Side-chain edits in a minibinder designed against CzrA

The target was the bacterial HTH-type transcriptional repressor CzrA: MKKEECCDHTNEVERVKKDIVCDETLYDVAELFKAFADTTRIKIISVLKDDELCVGAISELVNVSQSAVSHQLRALRNAKIVKSRREGKQIYYLLDDEHIKKIFDMGLEHIVKG

The starting minibinder was: GIEEALEVIRELAEQGLVDEAVDVVFKAYPSADTAEDALAAFEFFRQLAEEGYFDPEEAADHQWVIDDNIEALREVIAEQQ

Computed backbone of the complex, before any changes:
């Protein structure tokens, strides 16, 4: 037996269908956010937000061992959240691009409602 | 010095303690007298990982950072010559 709908949503559905992001892209977006979903990784992103830092400096600021930083930097690099730059004998880590900074800033703004 | 740090890294590798060995490598770096001594610590860790002293997946977590430092130190040494 067929139920009648209380509202006609056909126009909304057709409008939304024209602009739907494909499932493959949405999967990649979900994978990006999964990489952010870790307290230690978020702390590392926050200290790299406006600075380029070596492993030792990150370790001190985040208050975890340098091996723990090294673990997290690999994960963040694989997710294309951070990259490295060499200057002399030091390796500095930094956010991969401005989009990563904007994502973090928007997340922080949402939490603090500033 | 560097000889003492390498001995500690070896002892930790014999116990399979990868994170502890990496911590010793990074602590030895600021106190190294030369770029060659710093490089020796990083290269020794990588050699021990290749020889199977550590769990391969755990050692691989550090590979990018270790390799970056090896490349930077090799370039510094080459520029000094």
């Amino acid at each position: 037996m067929k139920k009648e709908e209380c509202c006609d949503h056909t126009n909304e559905v057709e409008r939304v269908k024209k602009d739907i992001v494909c499932d493959e892209t949405l999967y990649d977006v979900a994978e990006l956010f999964k990489a952010f979903a870790d307290t230690t990784r978020i702390k590392i992103i926050s200290v790299l937000k406006d600075d380029e830092l070596c492993v030792g400096a990150i370790s001190e600021l985040v208050n975890v061992s340098q091996s723990a930083v090294s673990h997290q930097l690999r994960a963040l690099r694989n997710a294309k959240i951070v990259k490295s730059r060499r200057e002399g004998k030091q390796i500095y880590y930094l956010l991969d691009d401005e989009h990563i900074k904007k994502i973090f800033d928007m997340g922080l703004e949402h939490i603090v409602k500033g | 010095g560097i000889e003492e740090a390498l001995e500690v890294i070896r002892e930790l590798a014999e116990q399979g303690l990868v994170d502890e060995a990496v911590d010793v490598v990074f602590k030895a770096y600021p106190s190294a007298d030369t770029a060659e001594d710093a490089l020796a610590a990083f290269e020794f860790f990588r050699q021990l990982a290749e020889e199977g002293y550590f769990d391969p997946e755990e050692a691989a977590d550090h590979q990018w950072v270790i390799d970056d430092n090896i490349e930077a130190l090799r370039e510094v040494i080459a520029e000094q010559q």

Every structure and outcome described here reflects a computational view of the interface, not a laboratory measurement.

The first step combined the binder edits Y29F and D61N, which the model suggested enhanced recognition of the target. In helix 2, F29 still lay against target K89 and Q90 but lost the hydrogen bond to the K89 backbone. In helix 4, N61 kept a hydrogen bond to target H71 and gave up the salt bridge to target R74. Binder D19 and H62 lost hydrogen bonds to target H71, while binder E71 reached target R86. These contacts did not readily explain the gain, and neither edit could be credited alone. Both entered the running best.

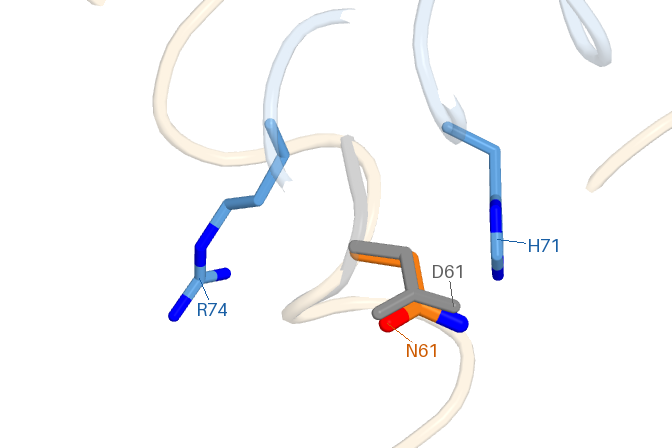
Binder edit D61N beside target H71 and R74, with the old side chain gray, the new one orange and target residues blue. Dashes in these pictures mark polar contacts in a single prediction; the text goes by what most predictions agree on, which may be fewer bonds.

With D19S and N61G included, the binder was expected to underperform the running best. S19 exchanged packing on target S67 for a backbone hydrogen bond, G61 only grazed target H71, and binder E71 left target R86. Glycine removed a hydrogen-bonding side chain and may have loosened the helix, although its effect was not isolated.

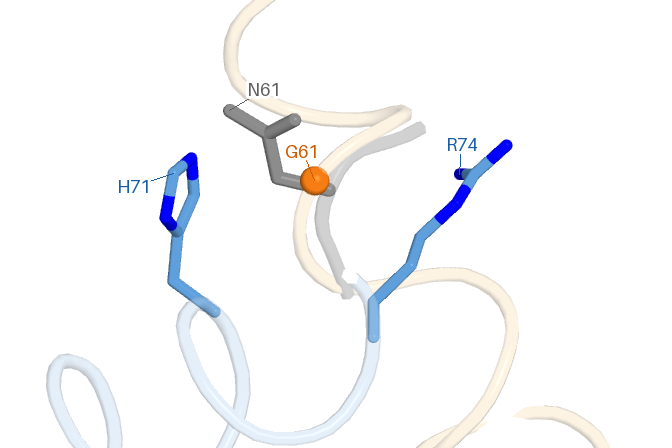
Binder edit N61G with target H71 and R74.

The D23P variant was predicted to bind far less tightly than the running best. D23 had hydrogen-bonded to both the backbone and side chain of target S67, whereas the variant could not be placed reliably. Proline lacks that polar group and probably also distorted helix 2.

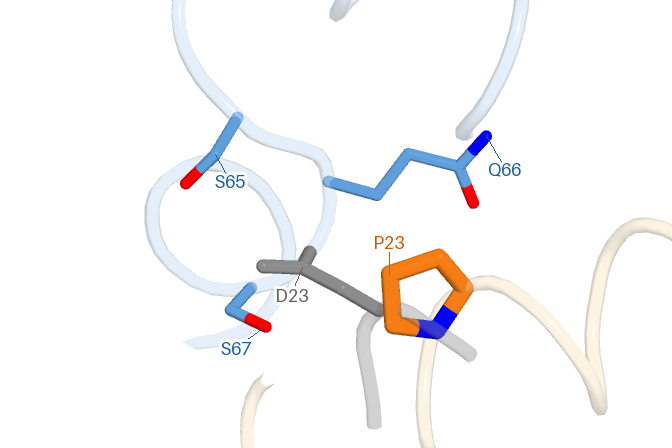
Binder edit D23P with target S65, Q66 and S67.

For the D19Y variant, computed affinity fell relative to the running best. Aspartate had simply rested against target S67, while tyrosine added hydrogen bonds to target S67 and H71. At target R86, binder E75 and E79 replaced E71. The richer contacts left the decline unexplained.

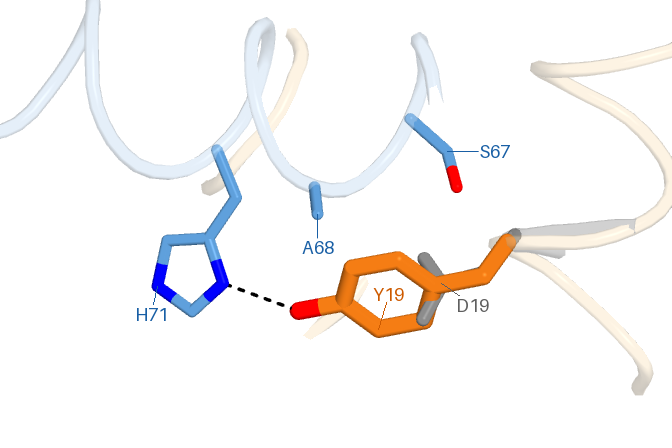
Binder edit D19Y with target S67, A68 and H71.

Following E71P, modelled affinity decreased. Binder E71 had formed a salt bridge with target R86, and no dependable arrangement emerged for the variant. The lost charge or a proline disrupting helix 4 could have been responsible.

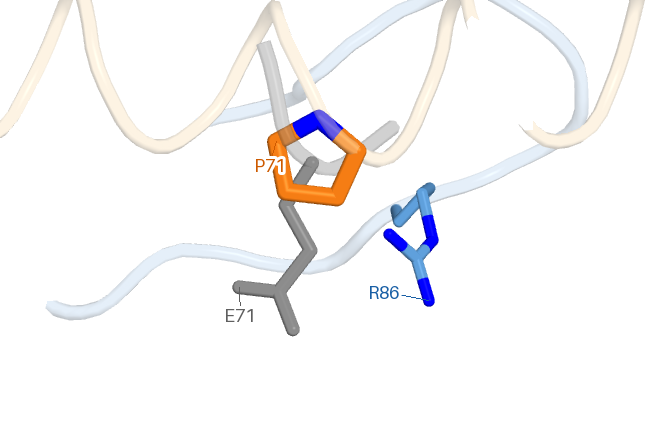
Binder edit E71P with target R86.

The model suggested that N69Q greatly enhanced recognition, and the edit was carried forward. N69 had only brushed target I91 and Y93, but Q69 hydrogen-bonded to the backbone of target K89. The extra methylene presumably brought the amide within reach. Binder E75 and E79 again replaced E71 at target R86, but that shift had also accompanied a decline with D19Y, making the new bond the likelier cause.

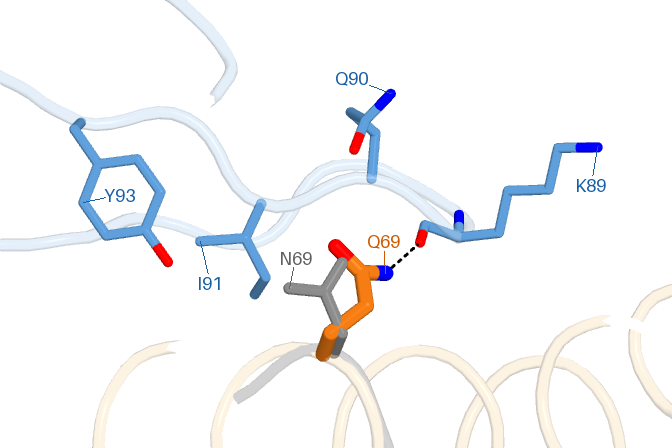
Binder edit N69Q with target K89, Q90, I91 and Y93.

Carrying V65M and E79R, the binder was expected to trail the running best. M65 extended valine's contacts with target S70 and L73 to target V55 and Y93, while R79 lost the salt bridge to target R86. Crowding at position 65 or repulsion between the arginines may have outweighed the added packing.

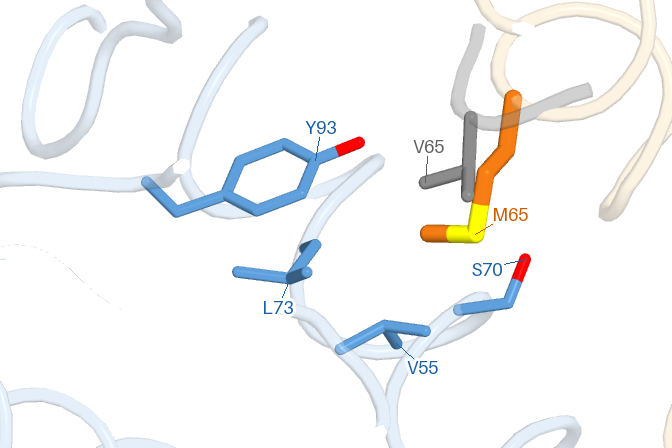
Binder edit V65M with target V55, S70, L73 and Y93.

The V65T variant was predicted to bind about as tightly as the running best and was not kept. Threonine, close to valine in shape, preserved its packing, touched target Y93 and hydrogen-bonded to target S70. That bond perhaps only repaid the cost of burying a hydroxyl.

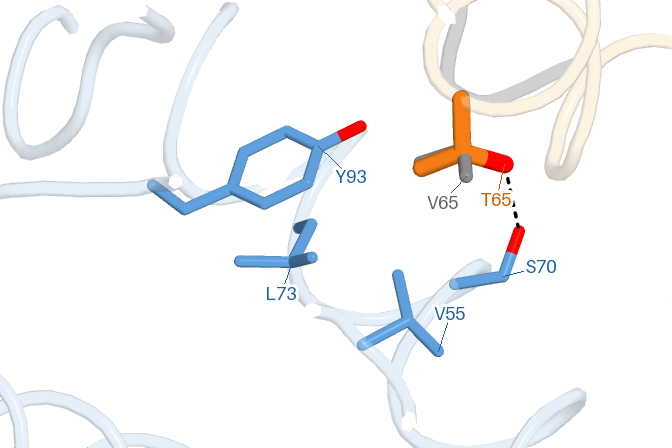
Binder edit V65T with target V55, S70, L73 and Y93.

For the V65L variant, computed affinity fell. Leucine also reached target Y93, but binder F26 lost contact with target V55, and binder E79 its salt bridge to target R86. Together with methionine and threonine, this suggested a site suited to compact, beta-branched side chains.

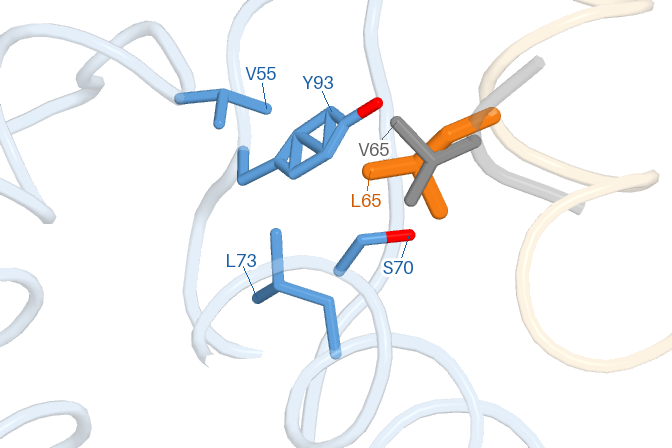
Binder edit V65L with target V55, S70, L73 and Y93.

After V76E, modelled affinity was essentially maintained, and valine stayed. Glutamate retained the contacts with target G88 and K89 and added a salt bridge to target R86. Such pairs often contribute little when water competes for the charges, as may have happened here.

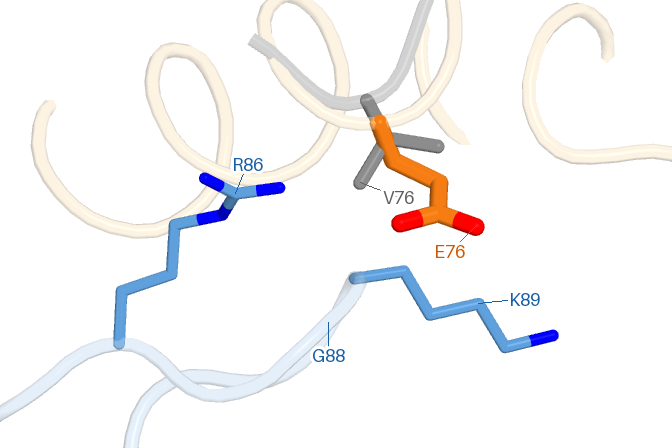
Binder edit V76E with target R86, G88 and K89.

The model indicated that H62Y severely hindered recognition. Tyrosine remained against target S67 and H71 but lost histidine's hydrogen bond to target S70. Binder D19 and V65 also lost their respective contacts with target S67 and L73, suggesting that the larger ring disturbed the surrounding fit.

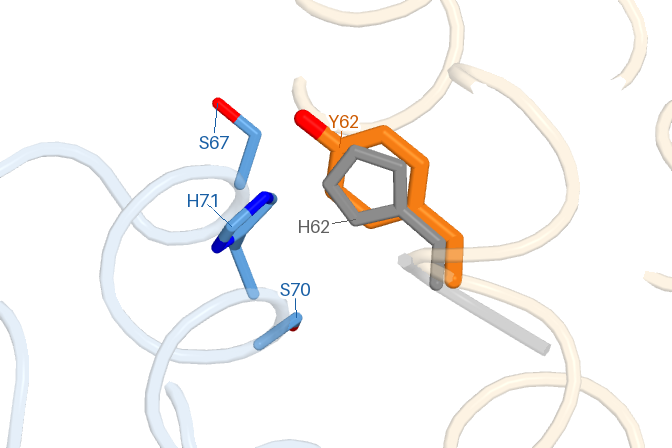
Binder edit H62Y with target S67, S70 and H71.

With P30K included, the binder was expected to outbind the running best, which it replaced. Neither residue made a lasting target contact. Elsewhere, binder A72 gained contact with target K89, and binder E79 lost its salt bridge to target R86. The benefit was presumably indirect, perhaps from freeing helix 2 of a proline.

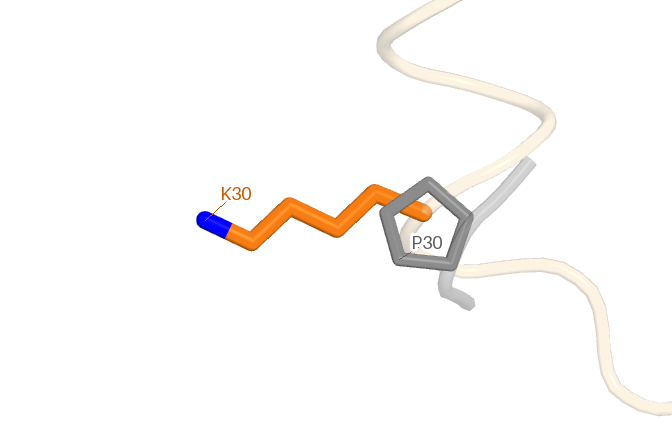
Binder edit P30K, with no target residue near enough to draw.

The variant combining D19Y and V22I was predicted to bind much less tightly than the running best. Y19 again added a hydrogen bond to target H71, and I22 touched target S67 as valine had. Excess bulk around S67 was a possible cause, but the contacts did not establish it, and V22I was never tested alone.

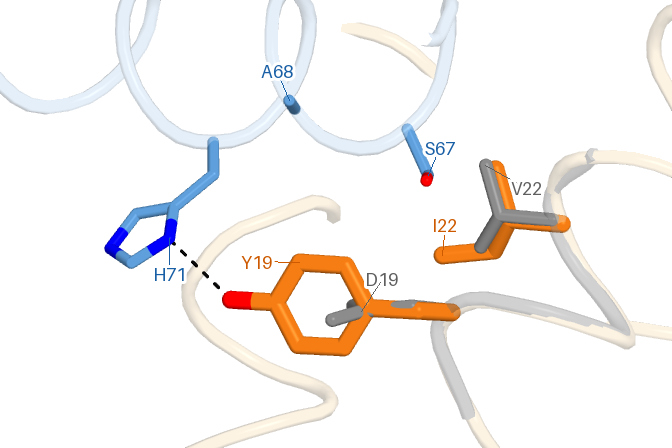
Binder edits D19Y and V22I with target S67, A68 and H71.

For the variant with F26W and F29M, computed affinity fell sharply. W26 met target V55 and Q66 just as phenylalanine had, while position 29 shifted from target Q90 to K89. The phenyl rings may have fitted better than a larger indole or a flexible methionine, though this step could not separate the two effects.

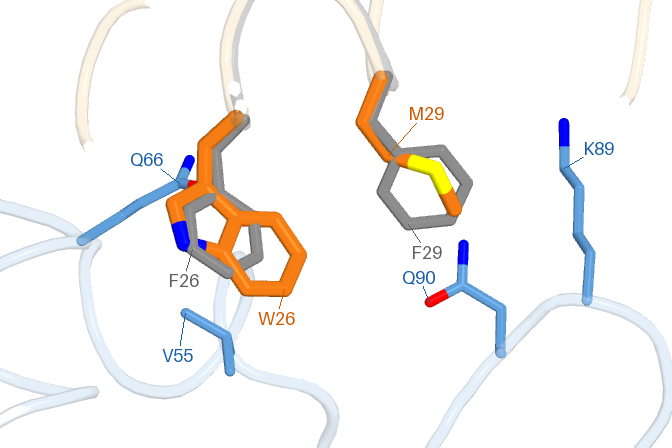
Binder edits F26W and F29M with target V55, Q66, K89 and Q90.

When V76E was repeated on the design containing K30, modelled affinity was again roughly maintained, and the edit was left out. E76 lay against target G88 and K89 as valine had, and this time binder E79 formed the salt bridge to target R86. Extra charge pairing there again appeared to offer little.

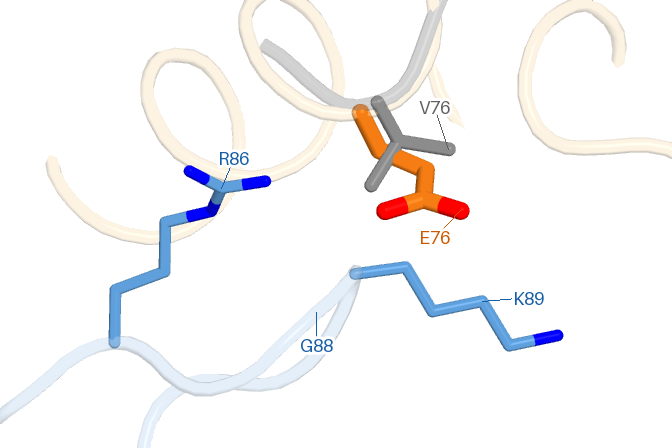
Binder edit V76E with target R86, G88 and K89.

The model suggested that D68L enhanced recognition, and it joined the running best. Leucine gave up a hydrogen bond to target S84 but kept contact with target I91 and added Y93. These largely nonpolar strand residues probably suited a hydrocarbon neighbour better than a carboxylate, which is costly to remove from water.

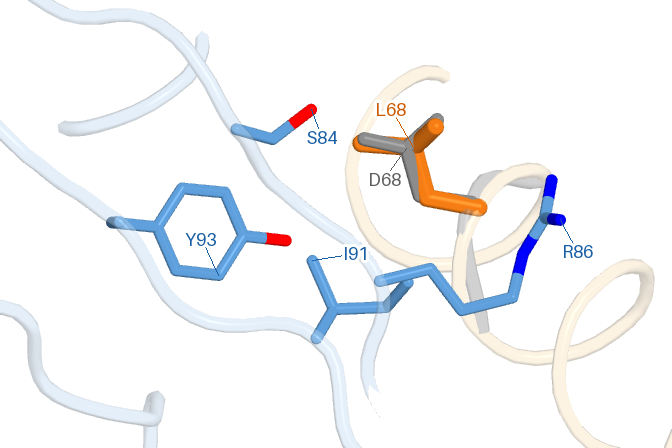
Binder edit D68L with target S84, R86, I91 and Y93.

With A60W present, the binder was expected to track the running best closely, and alanine was retained. A backbone hydrogen bond to target R74 gave way to packing against the same residue, apparently an even exchange.

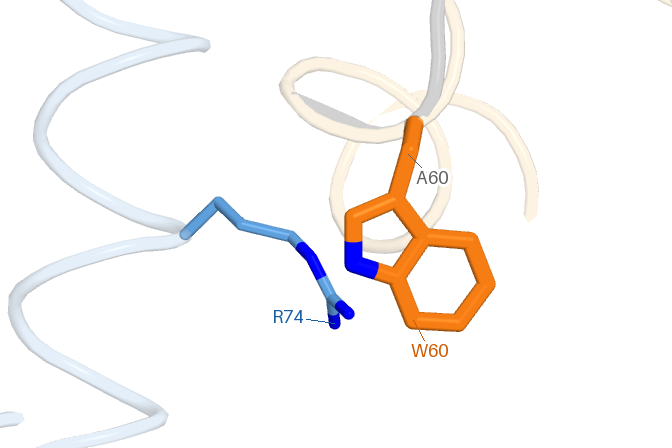
Binder edit A60W with target R74.

The Q69A variant was predicted to bind far less tightly than the running best. Alanine could not supply glutamine's hydrogen bond to the backbone of target K89, and the binder's placement became uncertain. This supported the inference that the bond anchored the interface.

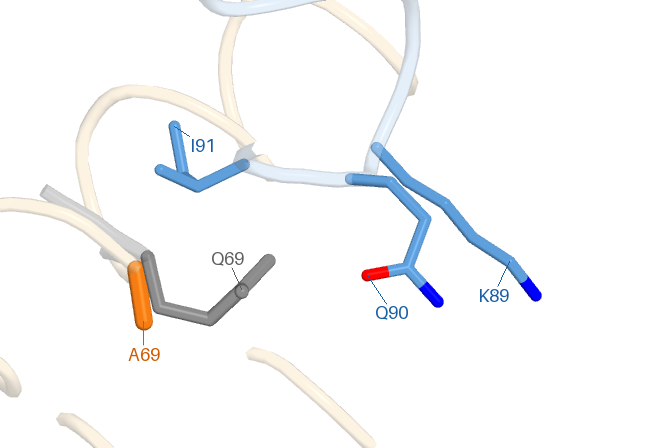
Binder edit Q69A, laid onto the earlier design's pose, with target K89, Q90 and I91.

For the variant with W64F and Q69Y, computed affinity fell steeply. F64 kept tryptophan's contacts with target L73, R74, R77 and Y93 but no longer reached target V82, K83 or S84. Y69 hydrogen-bonded to target Q90 instead of the K89 backbone. Either the smaller ring or the displaced bond could have accounted for the loss.

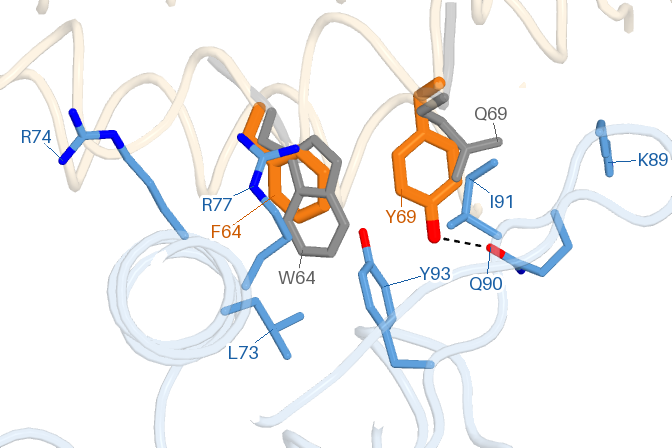
Binder edits W64F and Q69Y with target L73, R74, R77, K89, Q90, I91 and Y93.

The best design overall carried Y29F, P30K, D61N, D68L and N69Q. It had a confidently modelled interface and was predicted to bind far better than the starting design.

Its sequence was: GIEEALEVIRELAEQGLVDEAVDVVFKAFKSADTAEDALAAFEFFRQLAEEGYFDPEEAANHQWVIDLQIEALREVIAEQQ

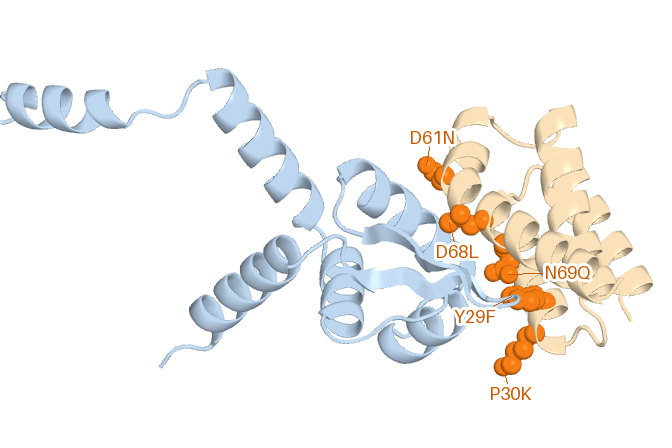
The final complex, with the target pale blue, the binder pale orange and side chains that differ from the start as orange spheres.

Taken together, the predictions favored a binder whose helix 4 spanned the target's helical and strand surfaces. The clearest preference was for glutamine at binder position 69, apparently for its reach to the backbone of target K89. Around it, they favored a nonpolar leucine at 68 against target I91 and Y93, a compact valine or threonine at 65, and a histidine at 62 bonded to target S70. The best design also kept the broad ring of W64 and the amide of N61, although neither was tested alone. In helix 2, the favored arrangement had D23 bonded to target S67, modest side chains at 19 and 22, phenylalanines at 26 and 29, and lysine rather than proline at 30. The evidence for positions 22, 26 and 29 came only from paired edits.

The predictions disfavored proline in either contacting helix and larger side chains at binder positions 19, 62 and 65. Additional salt bridges to target R86 brought no evident benefit, and added contacts often accompanied weaker predicted binding. This target appeared to reward side chains of well-matched size and well-placed hydrogen bonds more than sheer extent of contact.